Biochemist: The target is a DUF7448 domain-containing protein: MVVEMADIKEILGKTIWSIDGLESGSEEFTFRFSDGCSIKFLHYQDCCEDVYVNDVCGYALDLVGFPLLVAREADGQQDPVDADSYTWTFYEFATNKGSVTVRWLGISNGYYSEAVDYNFSSASEVAA

The starting antibody Fv is: VH: EVQLVESGGVLVKPGGSLKLSCAASGFTIDDYVMSWVRQTPEKRLEWVATIFPGGGPVYYTDDVKGRFTVSRDNARNNLFLQMSHLRSEDTGIYYCSRYGDSYSMDFWGRGTTLTVSS VL: DIQMTQSPTSLSVSVGETVTITCRISENKISPFAWYQQKEGKSPQLLVYAADYLADGVPSRFSGSGSGTQYSLKINSLQSEDFGNYYCQHLEFETGTFGGGTKVEIK

Structural biologist: All structures and binding changes here are a model's predictions for each variant, not measurements.

Biochemist: Numbering each chain sequentially, with H: for heavy, L: for light and no prefix for the target, what does H:Y99H do?

Structural biologist: Predicted affinity is about the same, so the starting design remains the incumbent. The CDR-H3 tyrosine rests against W17, whereas histidine finds no lasting partner. The L:E94 salt bridge to R32 also goes, but new contacts, including those of H:S102 with G65 and F66, may compensate.

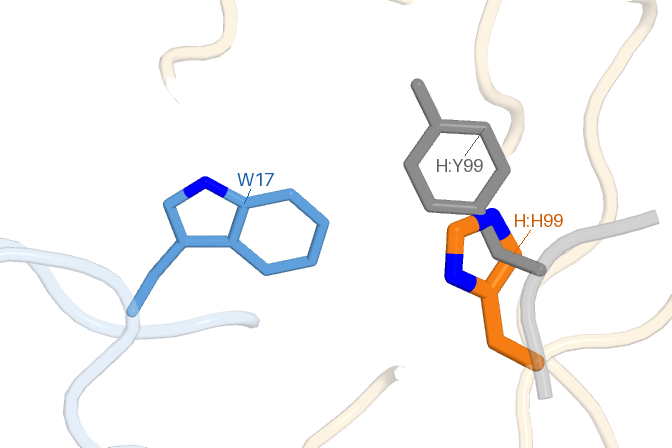
H:Y99H beside W17, with the old side chain gray, the new one orange and the target blue. Each close-up shows one of several predicted models, with close polar atoms joined by dashes; a bond that most other predictions lack is treated as absent in the text.

Biochemist: What about L:E92G in CDR-L3?

Structural biologist: Predicted affinity is much higher, and this design becomes the incumbent. Glutamate only grazes W17, while glycine hydrogen-bonds to it through the backbone. L:K29 also gains a salt bridge to D20. Glycine's flexibility may let the loop settle, and shedding a negative charge may suit this acidic target.

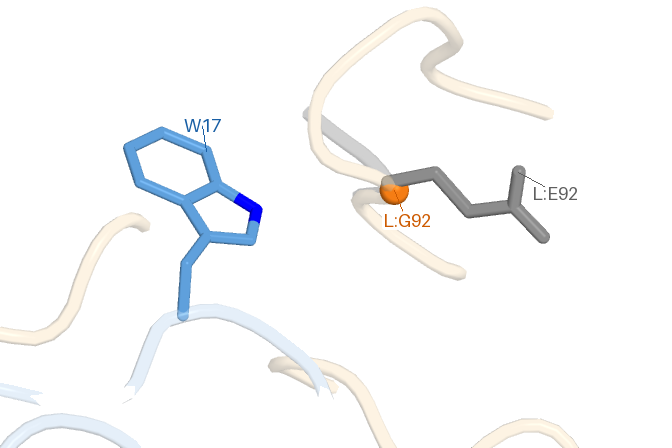
L:E92G beside W17.

Biochemist: And H:Y103I/L:F93H, across both CDR3 loops?

Structural biologist: There is little change in predicted affinity, and neither mutation is kept. Isoleucine retains T15, W17 and G65 but, lacking a hydroxyl, loses the hydrogen bond to S34. Histidine gives up phenylalanine's packing against W17, R32, S34 and G36. New contacts from H:F52 and L:S31 may offset the losses.

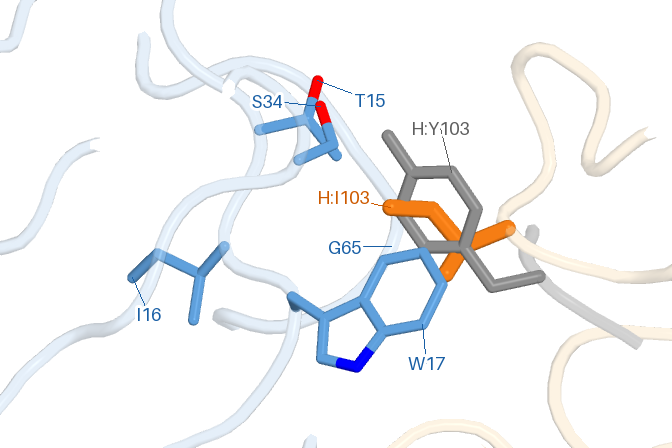
H:Y103I with T15, W17, S34 and G65.

Biochemist: How does L:P32A/L:F93Y fare?

Structural biologist: It has much lower predicted affinity than the incumbent. The CDR-L1 proline sits against W17 and V64, which alanine hardly reaches. Tyrosine keeps W17 and R32 and hydrogen-bonds to the G36 backbone, but loses S34, and the L:G92 bond to W17 disappears. Losing proline's packing and rigidity is a plausible cause, though the two mutations cannot be separated.

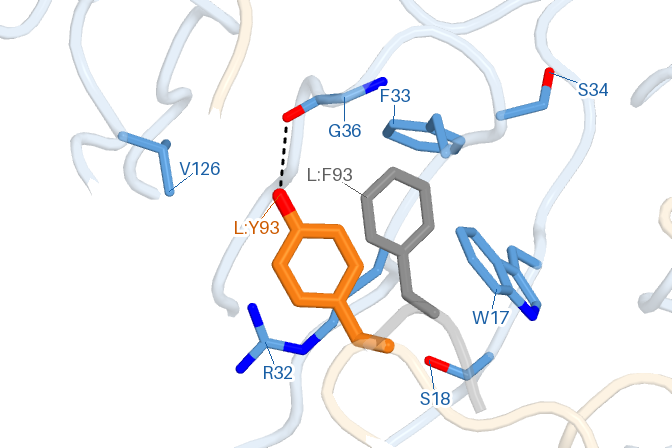
L:F93Y with W17, R32, S34 and G36.

Biochemist: What happens with L:S31G/L:E94D?

Structural biologist: Predicted affinity is far lower. In the incumbent, L:S31 in CDR-L1 brushes W17, S18, L61 and V64, and L:E94 in CDR-L3 pairs with R32. This design cannot be placed reliably on the target, so contacts offer no explanation. Glycine might loosen its loop, or aspartate might fall short of R32.

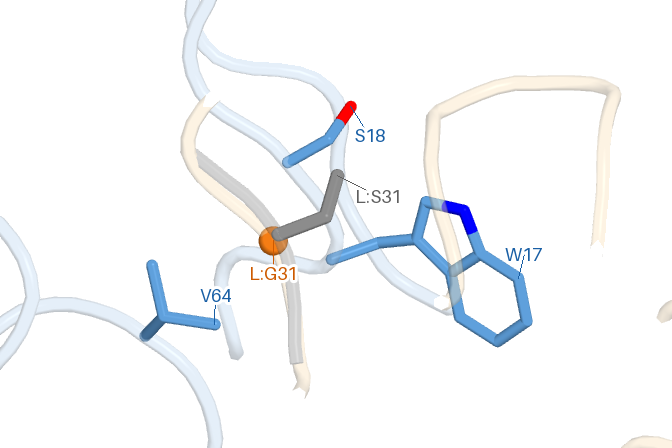
L:S31G with W17, S18 and V64.

Biochemist: And H:Y59S/L:S31W?

Structural biologist: Again predicted affinity is much lower, and the binding arrangement is uncertain. H:Y59, in CDR-H2, only skims R32 beforehand. Tryptophan may be too bulky for the serine's place beside W17, but that is conjecture.

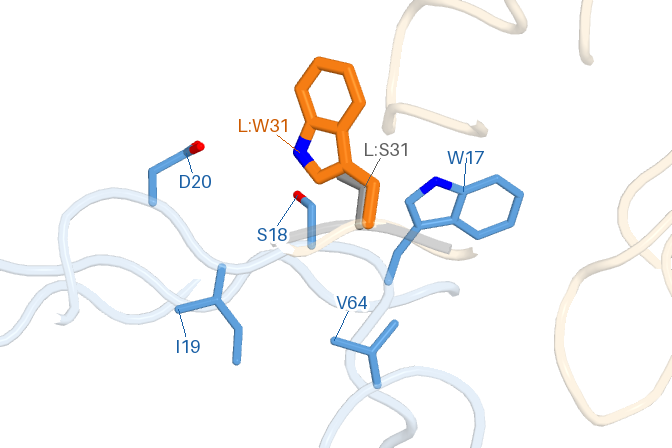
L:S31W with W17, S18, I19, D20 and V64.

Biochemist: What does H:S102H/L:F93M give?

Structural biologist: Higher predicted affinity, and both mutations join the incumbent. The CDR-H3 serine scarcely meets G65 and F66, whereas histidine hydrogen-bonds to the G65 backbone and lies against F66. Methionine keeps W17 and R32 while letting go of S34 and G36. Histidine looks the likelier contributor, though neither mutation appears alone. The L:G92 bond to W17 is lost, so it seems dispensable.

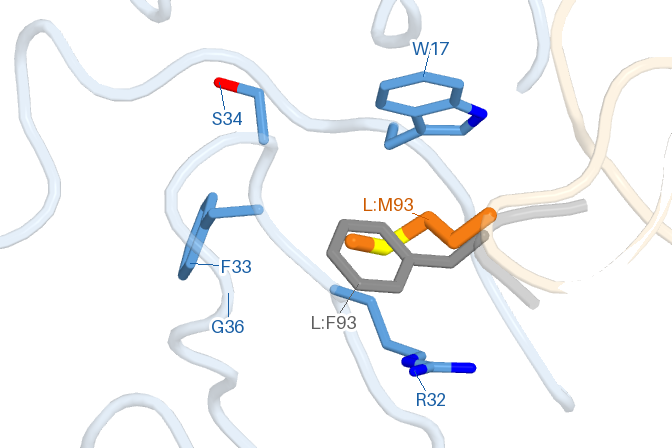
L:F93M with W17, R32, F33, S34 and G36.

Biochemist: What about L:L91D in CDR-L3?

Structural biologist: That leaves predicted affinity much lower. The contacts don't explain it: aspartate keeps leucine's backbone hydrogen bond to W17 and even adds packing there. One possibility is the cost of stripping water from a carboxylate beside the indole ring.

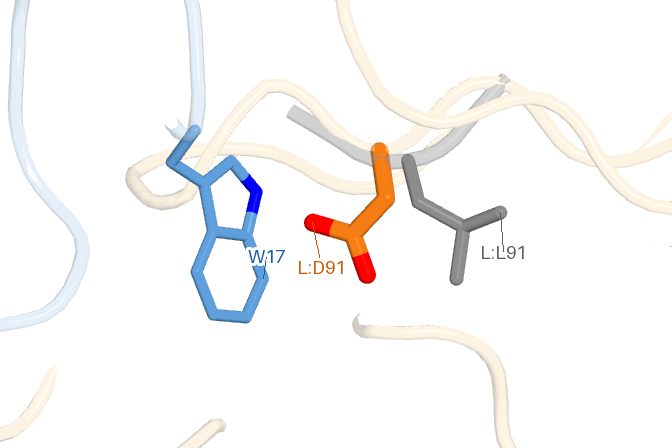
L:L91D beside W17.

Biochemist: How does H:H102F compare?

Structural biologist: Its predicted affinity is far lower than the incumbent's. Phenylalanine still lies against G65 and F66, but its ring cannot hydrogen-bond to the G65 backbone, and L:A50 loses contact with F66. This suggests that aromatic packing alone is not enough here.

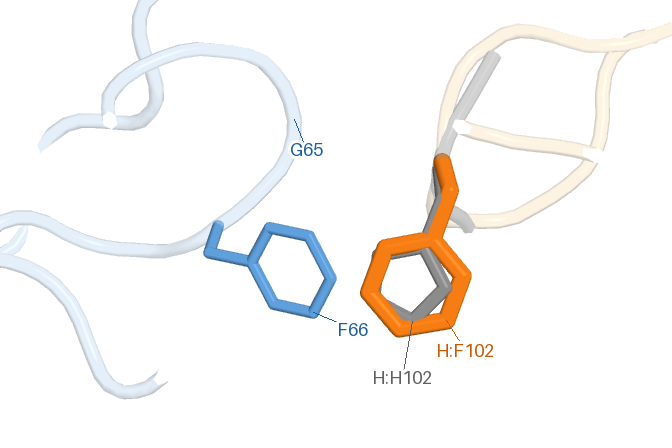
H:H102F with G65 and F66.

Biochemist: And H:Y59Q/L:L91Q?

Structural biologist: Much lower affinity is predicted. Neither residue at H:59 has a steady partner. L:Q91 leans on W17 but lacks leucine's backbone hydrogen bond to it. Together with the aspartate result, this hints that strongly polar side chains suit L:91 poorly, although the heavy-chain mutation may contribute.

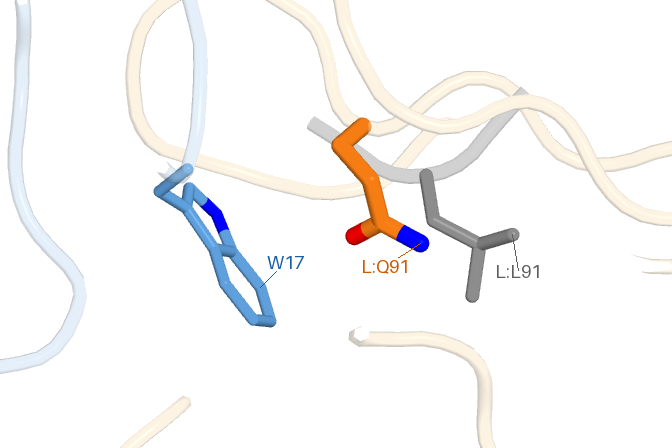
L:L91Q beside W17.

Biochemist: What comes of H:V33H/H:P57I, in CDR-H1 and CDR-H2?

Structural biologist: Predicted affinity is higher, making this the incumbent. Histidine preserves valine's contact with W17 and also reaches S34, hydrogen-bonding to its backbone. Isoleucine lightly meets D35, G36 and A123, where proline has no steady contact, and H:F52 shifts from W17 to S34 and D35. The pair seems to engage the S34 loop more fully, but each mutation's share is unknown.

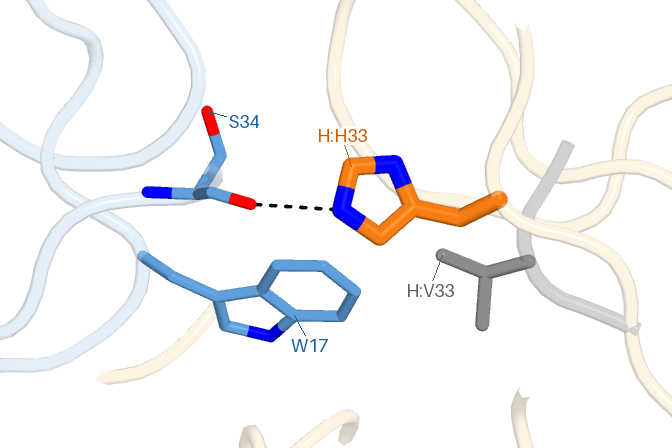
H:V33H with W17 and S34.

Biochemist: What about H:Y59M/L:K29H?

Structural biologist: This design has lower predicted affinity and is set aside. H:59 still has no steady partner. In CDR-L1, histidine trades lysine's salt bridge with D20 for a hydrogen bond, plus contact with S18. H:Y99, L:L91 and L:M93 lose their hold on W17, while H:F52 and L:S31 gain one. The lost charge pair or this reshuffling could be responsible.

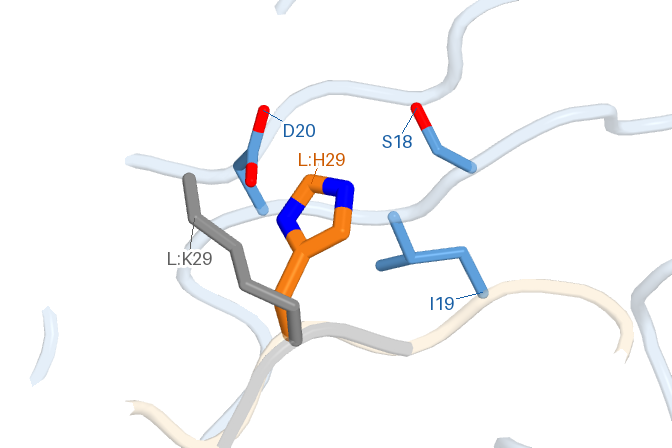
L:K29H with S18, I19 and D20.

Biochemist: And H:Y59F alone?

Structural biologist: Predicted affinity is essentially unchanged, and the incumbent stays. Phenylalanine just grazes V126, and L:Y71 picks up L61. The tyrosine has no steady target contact, which may be why its hydroxyl is not missed.

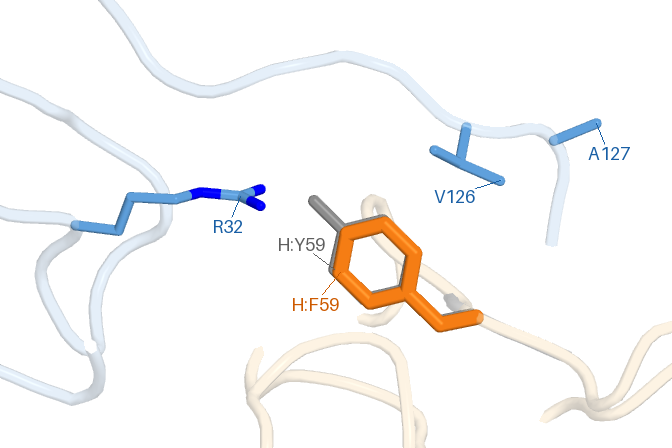
H:Y59F with R32, V126 and A127.

Biochemist: What does L:N28R do in CDR-L1?

Structural biologist: It leaves predicted affinity about level and is not carried forward. Asparagine makes no lasting contact, while arginine forms a salt bridge with E23 and a hydrogen bond to the L22 backbone. Perhaps these peripheral bonds only repay the cost of desolvating and ordering a long side chain.

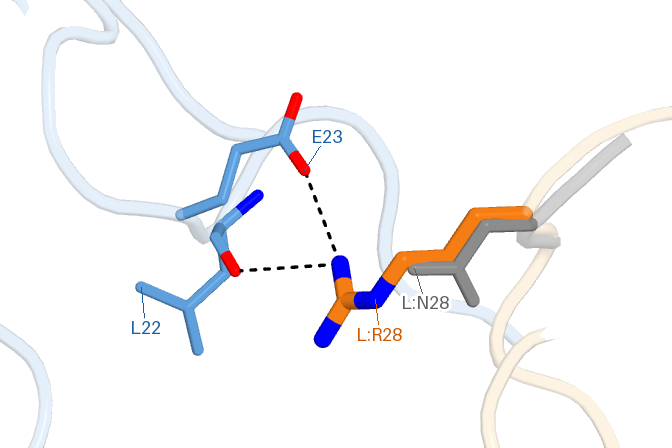
L:N28R with L22 and E23.

Biochemist: How about H:H102K?

Structural biologist: Predicted affinity comes out much lower. Lysine only brushes G65, losing both the hydrogen bond and the contact with F66, while L:M93 swaps F33 for G36. Taken with the phenylalanine result, this suggests histidine fits because it combines a flat ring with a well-placed hydrogen-bonding group.

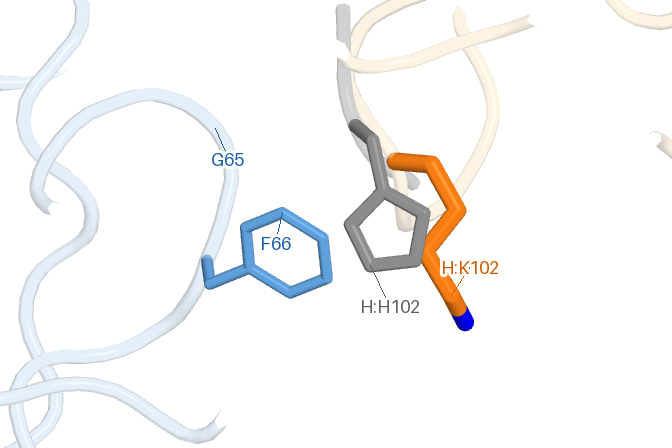
H:H102K with G65 and F66.

Biochemist: And L:I30V/L:L91T?

Structural biologist: Predicted affinity barely moves, so the incumbent stands. In CDR-L1, valine keeps isoleucine's backbone bond to I19 and its packing with I19, A60 and L61, and adds V64. Threonine retains the backbone bond to W17, and L:S31 gains a bond to that residue's backbone. L:91 apparently tolerates a small, uncharged polar residue, at least in this pairing.

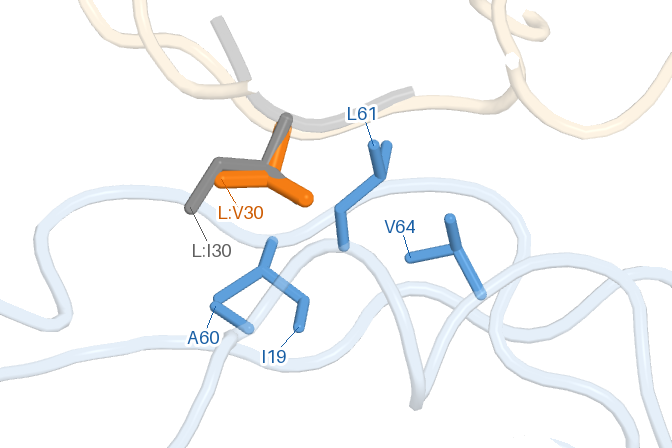
L:I30V with I19, A60, L61 and V64.

Biochemist: Which design is best overall?

Structural biologist: The one carrying H:V33H/H:P57I/H:S102H/L:E92G/L:F93M. Its predicted affinity is much higher than the starting design's, and its interface is modelled with confidence. Its sequence is: VH: EVQLVESGGVLVKPGGSLKLSCAASGFTIDDYHMSWVRQTPEKRLEWVATIFPGGGIVYYTDDVKGRFTVSRDNARNNLFLQMSHLRSEDTGIYYCSRYGDHYSMDFWGRGTTLTVSS VL: DIQMTQSPTSLSVSVGETVTITCRISENKISPFAWYQQKEGKSPQLLVYAADYLADGVPSRFSGSGSGTQYSLKINSLQSEDFGNYYCQHLGMETGTFGGGTKVEIK

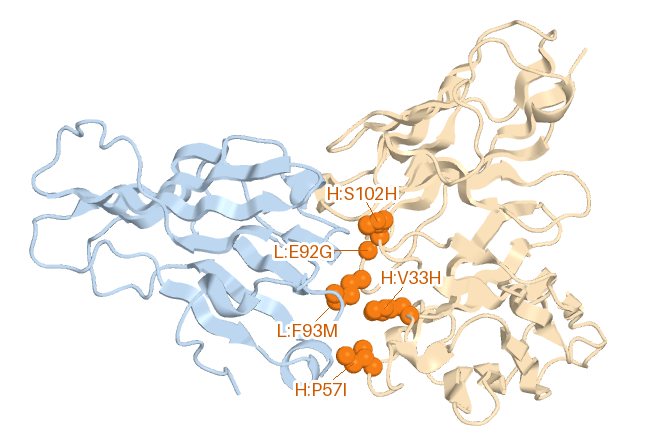
The final complex, with the target pale blue, the binder pale orange and side chains that differ from the start as orange spheres.

Biochemist: So what does this target want from a binder?

Structural biologist: The predictions favor surrounding W17 with rings and nonpolar side chains: H:H33, H:Y99, H:Y103, L:P32 and L:M93, with a backbone hydrogen bond from L:L91. Next to that leucine, they strongly prefer glycine to glutamate at L:92.

Around this core, they favor histidines that both pack and bond to the target's backbone, clearly H:H102 at G65 and F66, and more tentatively H:H33 at S34. A branched aliphatic residue at L:30 covers I19, A60 and L61, while H:F52 covers S34 and D35, and L:A50 and L:Y53 meet F66 and K97. Salt bridges link L:K29 to D20, L:D52 to K97 and L:E94 to R32, though an extra one to E23 brings no predicted gain.

They disfavor aspartate at L:91 and phenylalanine or lysine at H:102. Paired mutations also give grounds for caution about glycine or tryptophan at L:31, alanine at L:32, glutamine at L:91, histidine at L:29 and aspartate at L:94.